# Shaping a minibinder for a carboxymuconolactone decarboxylase family protein

The target was a carboxymuconolactone decarboxylase family protein from Streptomycetaceae. Its site was mostly helical, with some loop at the edges, and mixed hydrophobic side chains with charged and polar ones.

Target sequence: MTSPSPAPTGTGSGTNADADAPRLDPTASVDAMRALAELTQVAGQDLPPALTELVSLHVSRLNGCAYCTGLHHEGALAAGQSAAKLTRLDSWEDSSDFTPTERAALALAEHLTRPTGGAVPAPVRAEAVRRLGDRSANRLVWTIATTNAWNRVGVAAAVAR

The starting minibinder, 63 residues in three helices: MKLYKEKLKIFKKNKDLIKEIIEENEILEKQFDKVIKGEAKKEEIKEFLYSIRHILLILELQN

Folding the sequences together gives this model.
């Protein structure tokens, strides 16, 4: 009576589980990529690039998308933000380098990115509308939502290395 | 700038997929065609690559 367990032999597929796992490929859904690219172009329309890149940089840091963070850091510098100011972004509430408009936008971005499960607090909504105006505040909502979407798409793609 | 060269390489490797993704966007399609035909100046190429930078990012991560 013989019952040896089969031994793994040869070049089995399991020596690098990360490299062997199925890959997520957001580009396989071309229609979704097209829709998101179109939304991205519309969402930032009529907003100052210095503001939208700053906000998108903050959102990308909150979501832990390193490649997205690099993309928006580059964009923020190109739009005229200073590197010294950007080093203070994680503690923007304690820094005098951010204008009232920027602070309103960053607060809105935090609530839309890391909600506690509820609606955006009324003071945060009111300050965003007060500083940006109704149209720009609502446009900024779409900038933030679109950045969050790209952050998810980028994290999904990044497991492909 | 070395990042520019890397983005341009990703674009050229993936031009057919990028064209499909930007389909129906008349501004991007015109920029795409100008770049492919060799008619775009360097600053126009940089502008186009910036406009599609999220697409380029995802393609870079896919290799």
């Amino acid at each position: 009576m013989t019952s040896p367990s089969p031994a793994p032999t040869g070049t089995g597929s399991g020596t690098n589980a990360d490299a062997d796992a199925p890959r997520l490929d957001p580009t396989a859904s071309v229609d979704a990529m097209r829709a998101l690219a179109e939304l991205t172009q519309v969402a930032g329309q009529d907003l100052p690039p210095a503001l939208t890149e700053l906000v998108s940089l903050h959102v990308s840091r909150l979501n832990g998308c390193a490649y997205c963070t690099g993309l928006h850091h580059e964009g923020a510098l190109a739009a005229g933000q200073s590197a010294a100011k950007l080093t203070r972004l994680d503690s923007w509430e304690d820094s005098s380098d951010f204008t009232p408009t920027e602070r309103a936008a960053l607060a809105l971005a935090e609530h839309l990115t890391r909600p506690t499960g509820g609606a955006v607090p009324a003071p945060v909504r009111a300050e965003a509308v007060r500083r940006l105006g109704d149209r720009s505040a609502n446009r900024l909502v779409w900038t933030i939502a679109t950045t969050n979407a790209w952050n998810r798409v980028g994290v999904a793609a990044a497991v492909a290395r | 700038m070395k990042l520019y060269k890397e983005k341009l390489k990703i674009f050229k490797k993936n031009k057919d997929l990028i064209k499909e993704i930007i389909e129906e966007n008349e501004i991007l399609e015109k920029q795409f065609d100008k770049v492919i035909k060799g008619e775009a100046k360097k600053e126009e190429i940089k502008e186009f690559l910036y406009s599609i930078r999220h697409i380029l990012l995802i393609l870079e991560l896919q290799n």

Every verdict on binding here traces back to a computed interface, and neither structures nor outcomes were measured. A script chose the swaps, and each variant was compared with its parent, the best design up to that point.

## Helix 3 and its surroundings

The first variant combined L3W, L17V, I55R and L61A, and it came out far behind in the prediction. In the parent, binder I55 had rested on target A37, and binder L61 against target Y67, G154, A157 and A158. The variant could not be placed reliably, so its contacts were unknown. Adding a charge at one hydrophobic contact and shrinking another may have hurt, but no swap was isolated.

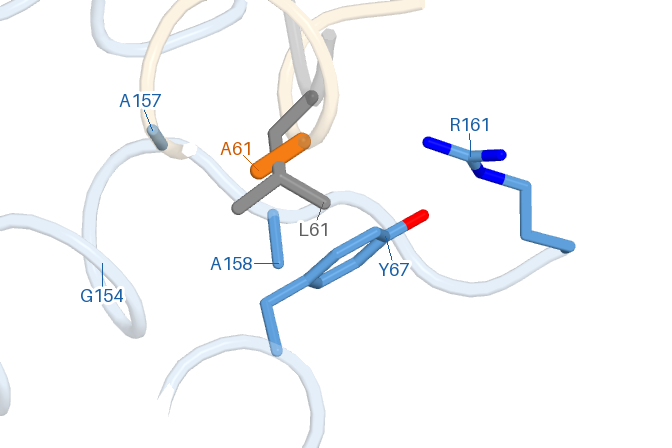
L61A, with the old side chain in gray, the new one in orange, and target Y67, G154, A157 and A158 in blue. Dashes in these pictures mark polar contacts in a single prediction; only those that persist from model to model count as bonds in the text.

L17Q, H54M, L59N and Q62W together also fell far behind. Binder Q17 gained hydrogen bonds to target T27, which N59 only grazed, and binder M54 kept the histidine's contacts with target L71 and W150. Binder W62 traded a hydrogen bond to the target L24 backbone for contacts with target R23. These changes did not explain so large a drop.

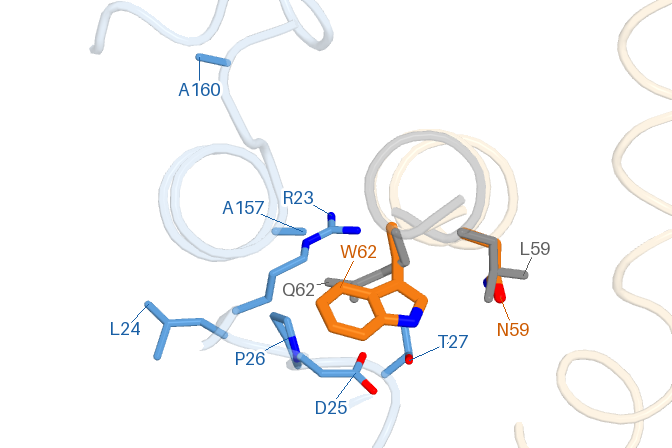
Q62W and L59N beside target R23, L24, D25, P26 and T27.

Pairing N25D with L57F left the design far behind its parent. Binder N25 had hydrogen-bonded to target E38 and Q41, whereas aspartate hardly reached either, perhaps repelled by the glutamate. Binder F57 still met target Y67, C68 and L71, but neighboring binder H54 lost its contact with L71. Either swap could have been costly.

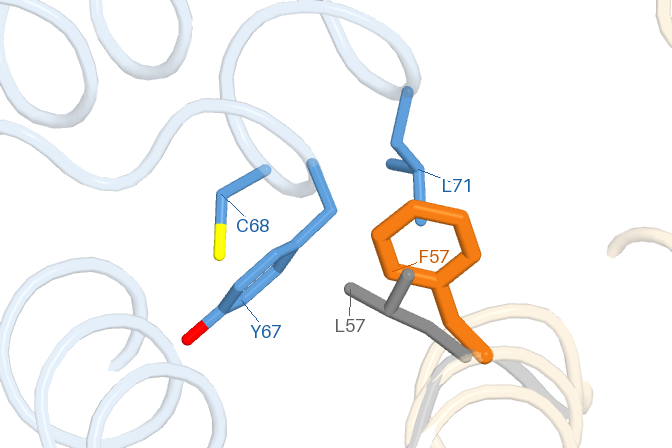
L57F against target Y67, C68 and L71.

## Helix 2 and the tip of helix 3

On its own, L28W came out about level in the prediction. Leucine had touched target Q41, and the broader tryptophan spread across target A37 and E38 too. Nearby, target R34 gained contacts with binder I21 but exchanged its salt bridge to binder E23 for a backbone hydrogen bond. The wider coverage brought no clear advantage, and the parent stayed.

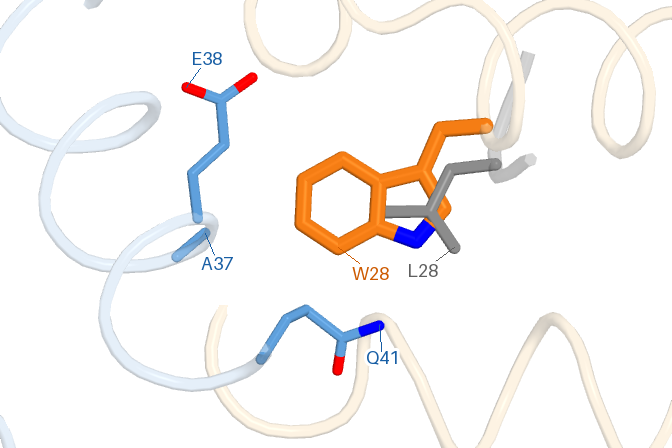
L28W beside target A37, E38 and Q41.

L61I alone also roughly tied with the parent. Isoleucine lay against the same target residues as leucine, Y67, G154, A157 and A158, while binder E60 picked up contact with Y67. This patch seemed to accept either shape of a similarly sized hydrophobic side chain.

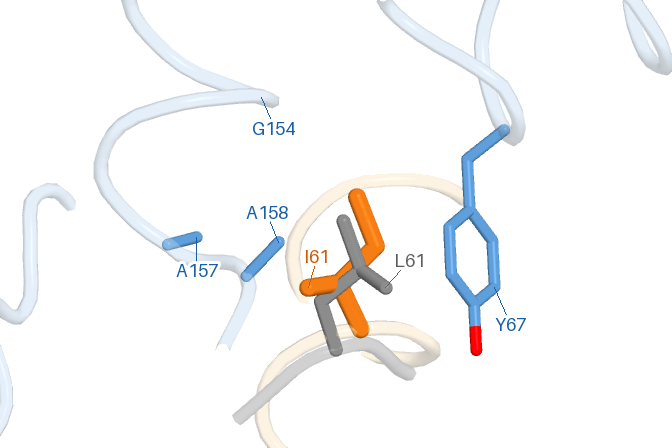
L61I among target Y67, G154, A157 and A158.

Combining L28W and L61I moved the prediction neither ahead nor behind. Both side chains sat as they had separately, the backbone of binder I61 added a hydrogen bond to target R23, and binder I21 gained contacts with target V30 and R34. The extra contacts again made no evident difference.

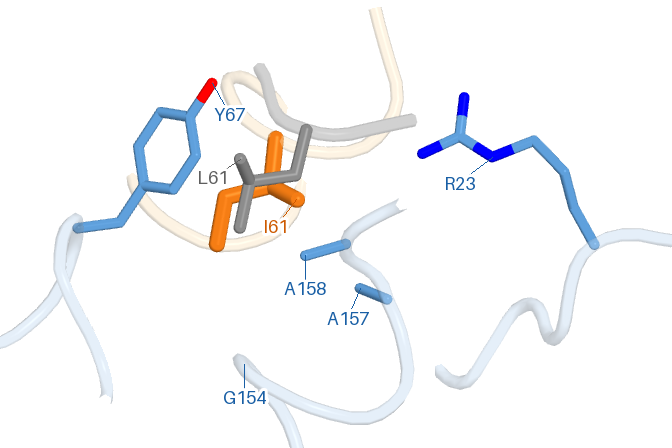
L61I with target R23, Y67, G154, A157 and A158.

A variant carrying E20K and L28W finished about even as well. Binder K20 kept the backbone hydrogen bond to target R34, an interaction that needs no particular side chain, but lost contact with target V30. Binder I21 reached that valine instead, and the tryptophan covered its usual patch.

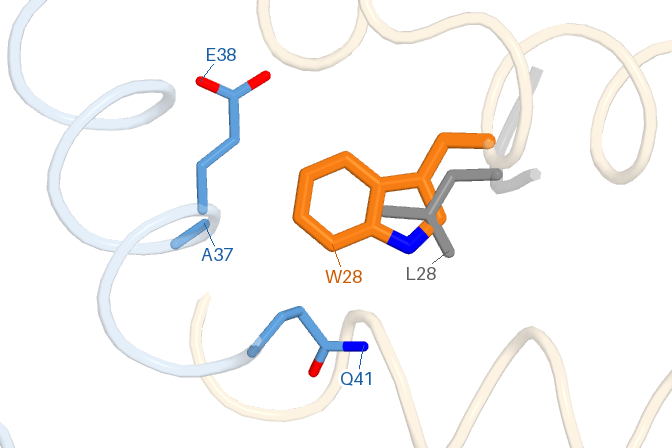
L28W alongside target A37, E38 and Q41.

Next, E20K, L28W, L61I and Q62L together came out ahead in the prediction, and this variant became the parent. Binder Q62 had hydrogen-bonded to the backbone of target L24. Leucine gave that up, stayed against target D25, reached target A157 and bonded through its own backbone to target R23, as binder I61 also did.

The other swaps had been neutral in smaller combinations, which suggested that a leucine near the small, nonpolar target A157 helped. However, Q62L was never tried alone, so the gain belonged to the whole set.

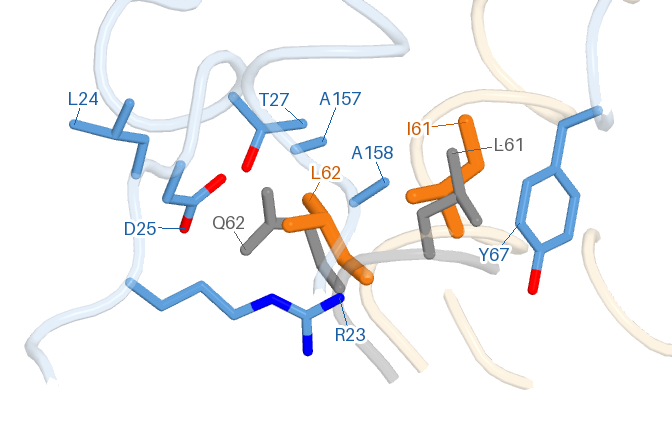
L61I and Q62L with target R23, L24, D25, Y67 and A157.

## The middle of helix 3 and the binder's loop

With N25K, I55L, L57V and E60I, the design came out behind its new parent. Binder K25 formed a salt bridge with target E38, and binder I60 remained on target Y67. Meanwhile, binder L55 traded target M33 for W150, the shorter binder V57 no longer reached target C68, and binder E24 lost its salt bridge to target R34. Those losses may have outweighed the new charge pair.

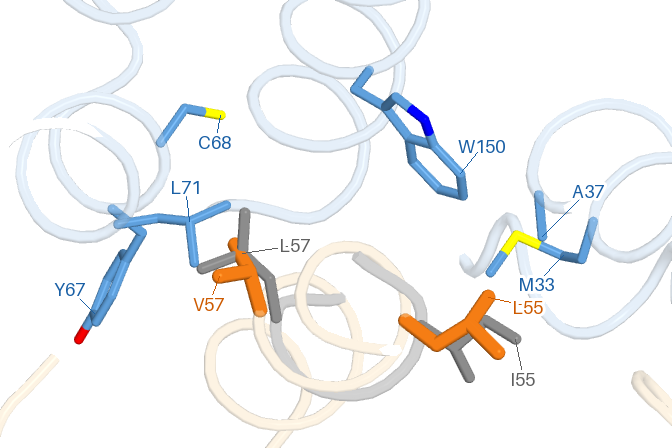
L57V and I55L near target M33, A37, Y67, C68, L71 and W150.

## Along helix 1

The single swap K7L came out ahead and was carried forward. Both lysine and leucine only brushed target L71, so direct contact did not explain the result. Elsewhere, binder K2 gained a salt bridge to target E74 and binder Y50 settled against target E53, while a few other contacts disappeared. Leucine may have acted indirectly, by changing how helix 1 sat.

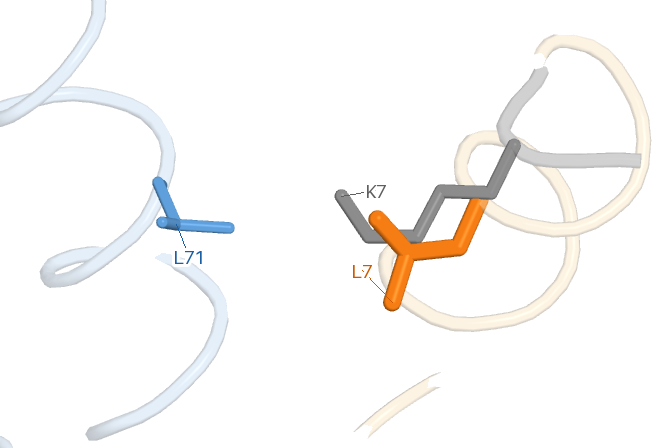
K7L near target L71.

Adding L3F and S51A put the design ahead in the prediction, and both swaps joined the parent. Binder L3 had leaned only on target E74, whereas phenylalanine lay across target L71, E74, G75 and A78. Glycine and alanine leave a shallow space on a helix that can suit a flat ring. Binder A51 had less contact with target Q41 than serine had, and binder W28 regained its own contact there. The ring was a plausible source of the gain, although the swaps were not separated.

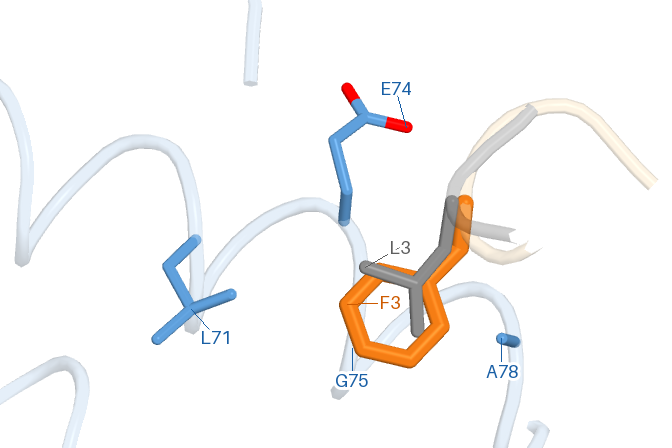
L3F against target L71, E74, G75 and A78.

I21W fell behind that parent. Isoleucine had touched target V30 and M33, while tryptophan kept V30 but left M33 and met target T27. Binder L17 lost its contact with T27, and binder I58 lost target P26. The bulky ring seemed to unsettle its neighbors.

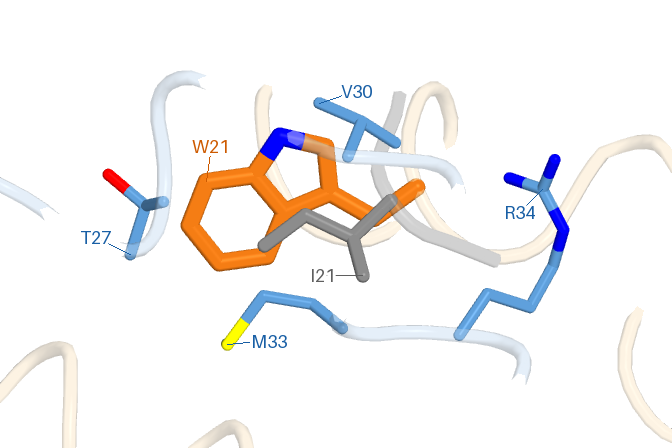
I21W among target T27, V30, M33 and R34.

## Where helix 3 meets target Y67 and L71

I18V with L57N came out about level. Binder position 18 had no lasting contact with the target in either form. Binder N57 lost target C68 but stayed against Y67 and L71 and hydrogen-bonded to the Y67 backbone, which may have offset the lost hydrophobic contact. Neither swap was kept.

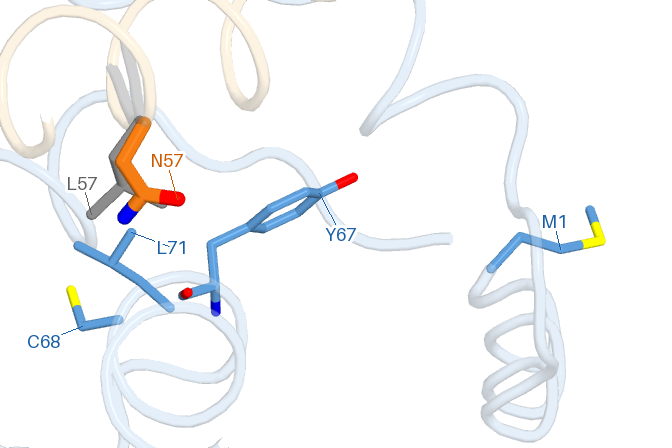
L57N beside target Y67, C68 and L71.

The prediction was essentially unchanged by K41S and R53K, so the parent stood. Binder position 41 lay in a loop without a consistent target partner. Binder K53 preserved arginine's salt bridge to target E53 and its contact with target L71, suggesting that either long, positive side chain could serve.

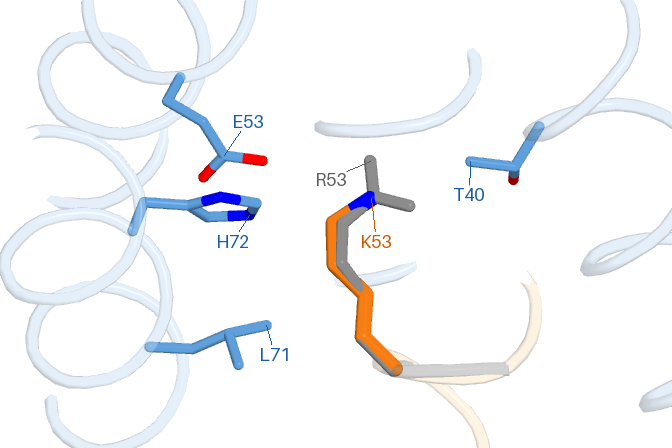
R53K with target T40, E53, L71 and H72.

When L57N was paired with E60D, the variant landed far behind. Binder N57 again bonded to the target Y67 backbone, but now nestled only against target L71. Binder position 60 went from skimming target Y67 to skimming target R161. The whole binder shifted, and its K2 and F3 lost their contacts with target E74 and L71, respectively. Since L57N had been tolerated earlier, E60D or the pairing was the likelier cause.

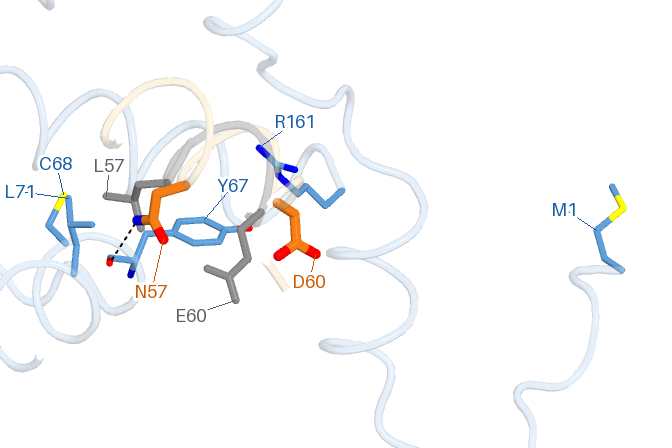
L57N and E60D near target Y67, C68, L71 and R161.

R53K with E60D ran about even with the parent and was not adopted. Binder K53 held the salt bridge to target E53, and binder D60 grazed target Y67 as glutamate had. L57N and E60D had thus each been tolerated in other company, which suggested that their combination caused the earlier drop.

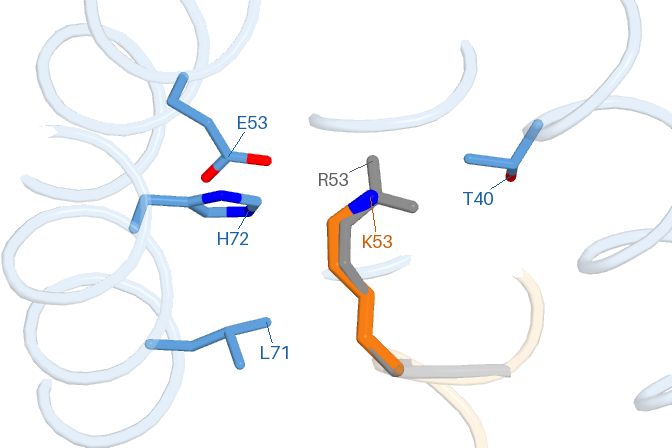
R53K beside target E53, L71 and H72.

## The whole interface

The best design was the variant that added L3F and S51A. It carried L3F, K7L, E20K, L28W, S51A, L61I and Q62L, and came out far ahead of the start in the prediction, with a confidently modelled interface.

Its sequence: MKFYKELLKIFKKNKDLIKKIIEENEIWEKQFDKVIKGEAKKEEIKEFLYAIRHILLILEILN

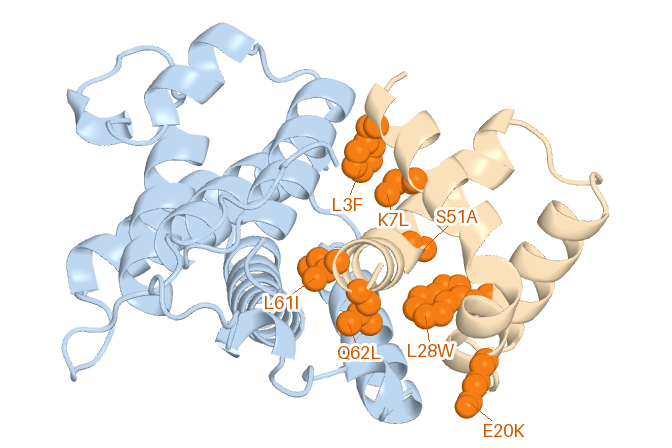
The final complex, with the target in pale blue, the binder in pale orange and the side chains that differ from the start as orange spheres.

The predictions favored a largely hydrophobic face on binder helix 3. Its H54, I55 and I58 together covered target M33, A37, W150 and V153, while its L57 met target Y67, C68 and L71. At the binder's tip, leucine or isoleucine suited position 61, and L62 was part of a favored combination, with both backbones bonding to target R23.

On binder helix 1, the preferred designs had phenylalanine at position 3 over target G75 and A78 (introduced with A51), leucine at 7, and isoleucine rather than tryptophan at 21. Binder W28 widened the contact but gave no predicted gain alone. Polar contacts completed the interface: arginine or lysine at binder position 53 paired with target E53, and binder K2, E24 and N25 met target E74, R34 and E38, respectively.

The predictions argued most directly against tryptophan at binder position 21 and against combining N57 with D60. Arginine at 55, alanine at 61, tryptophan at 62, a charge at 25, and phenylalanine or valine at 57 also deserved caution, though each appeared only alongside other swaps in a variant that came out behind.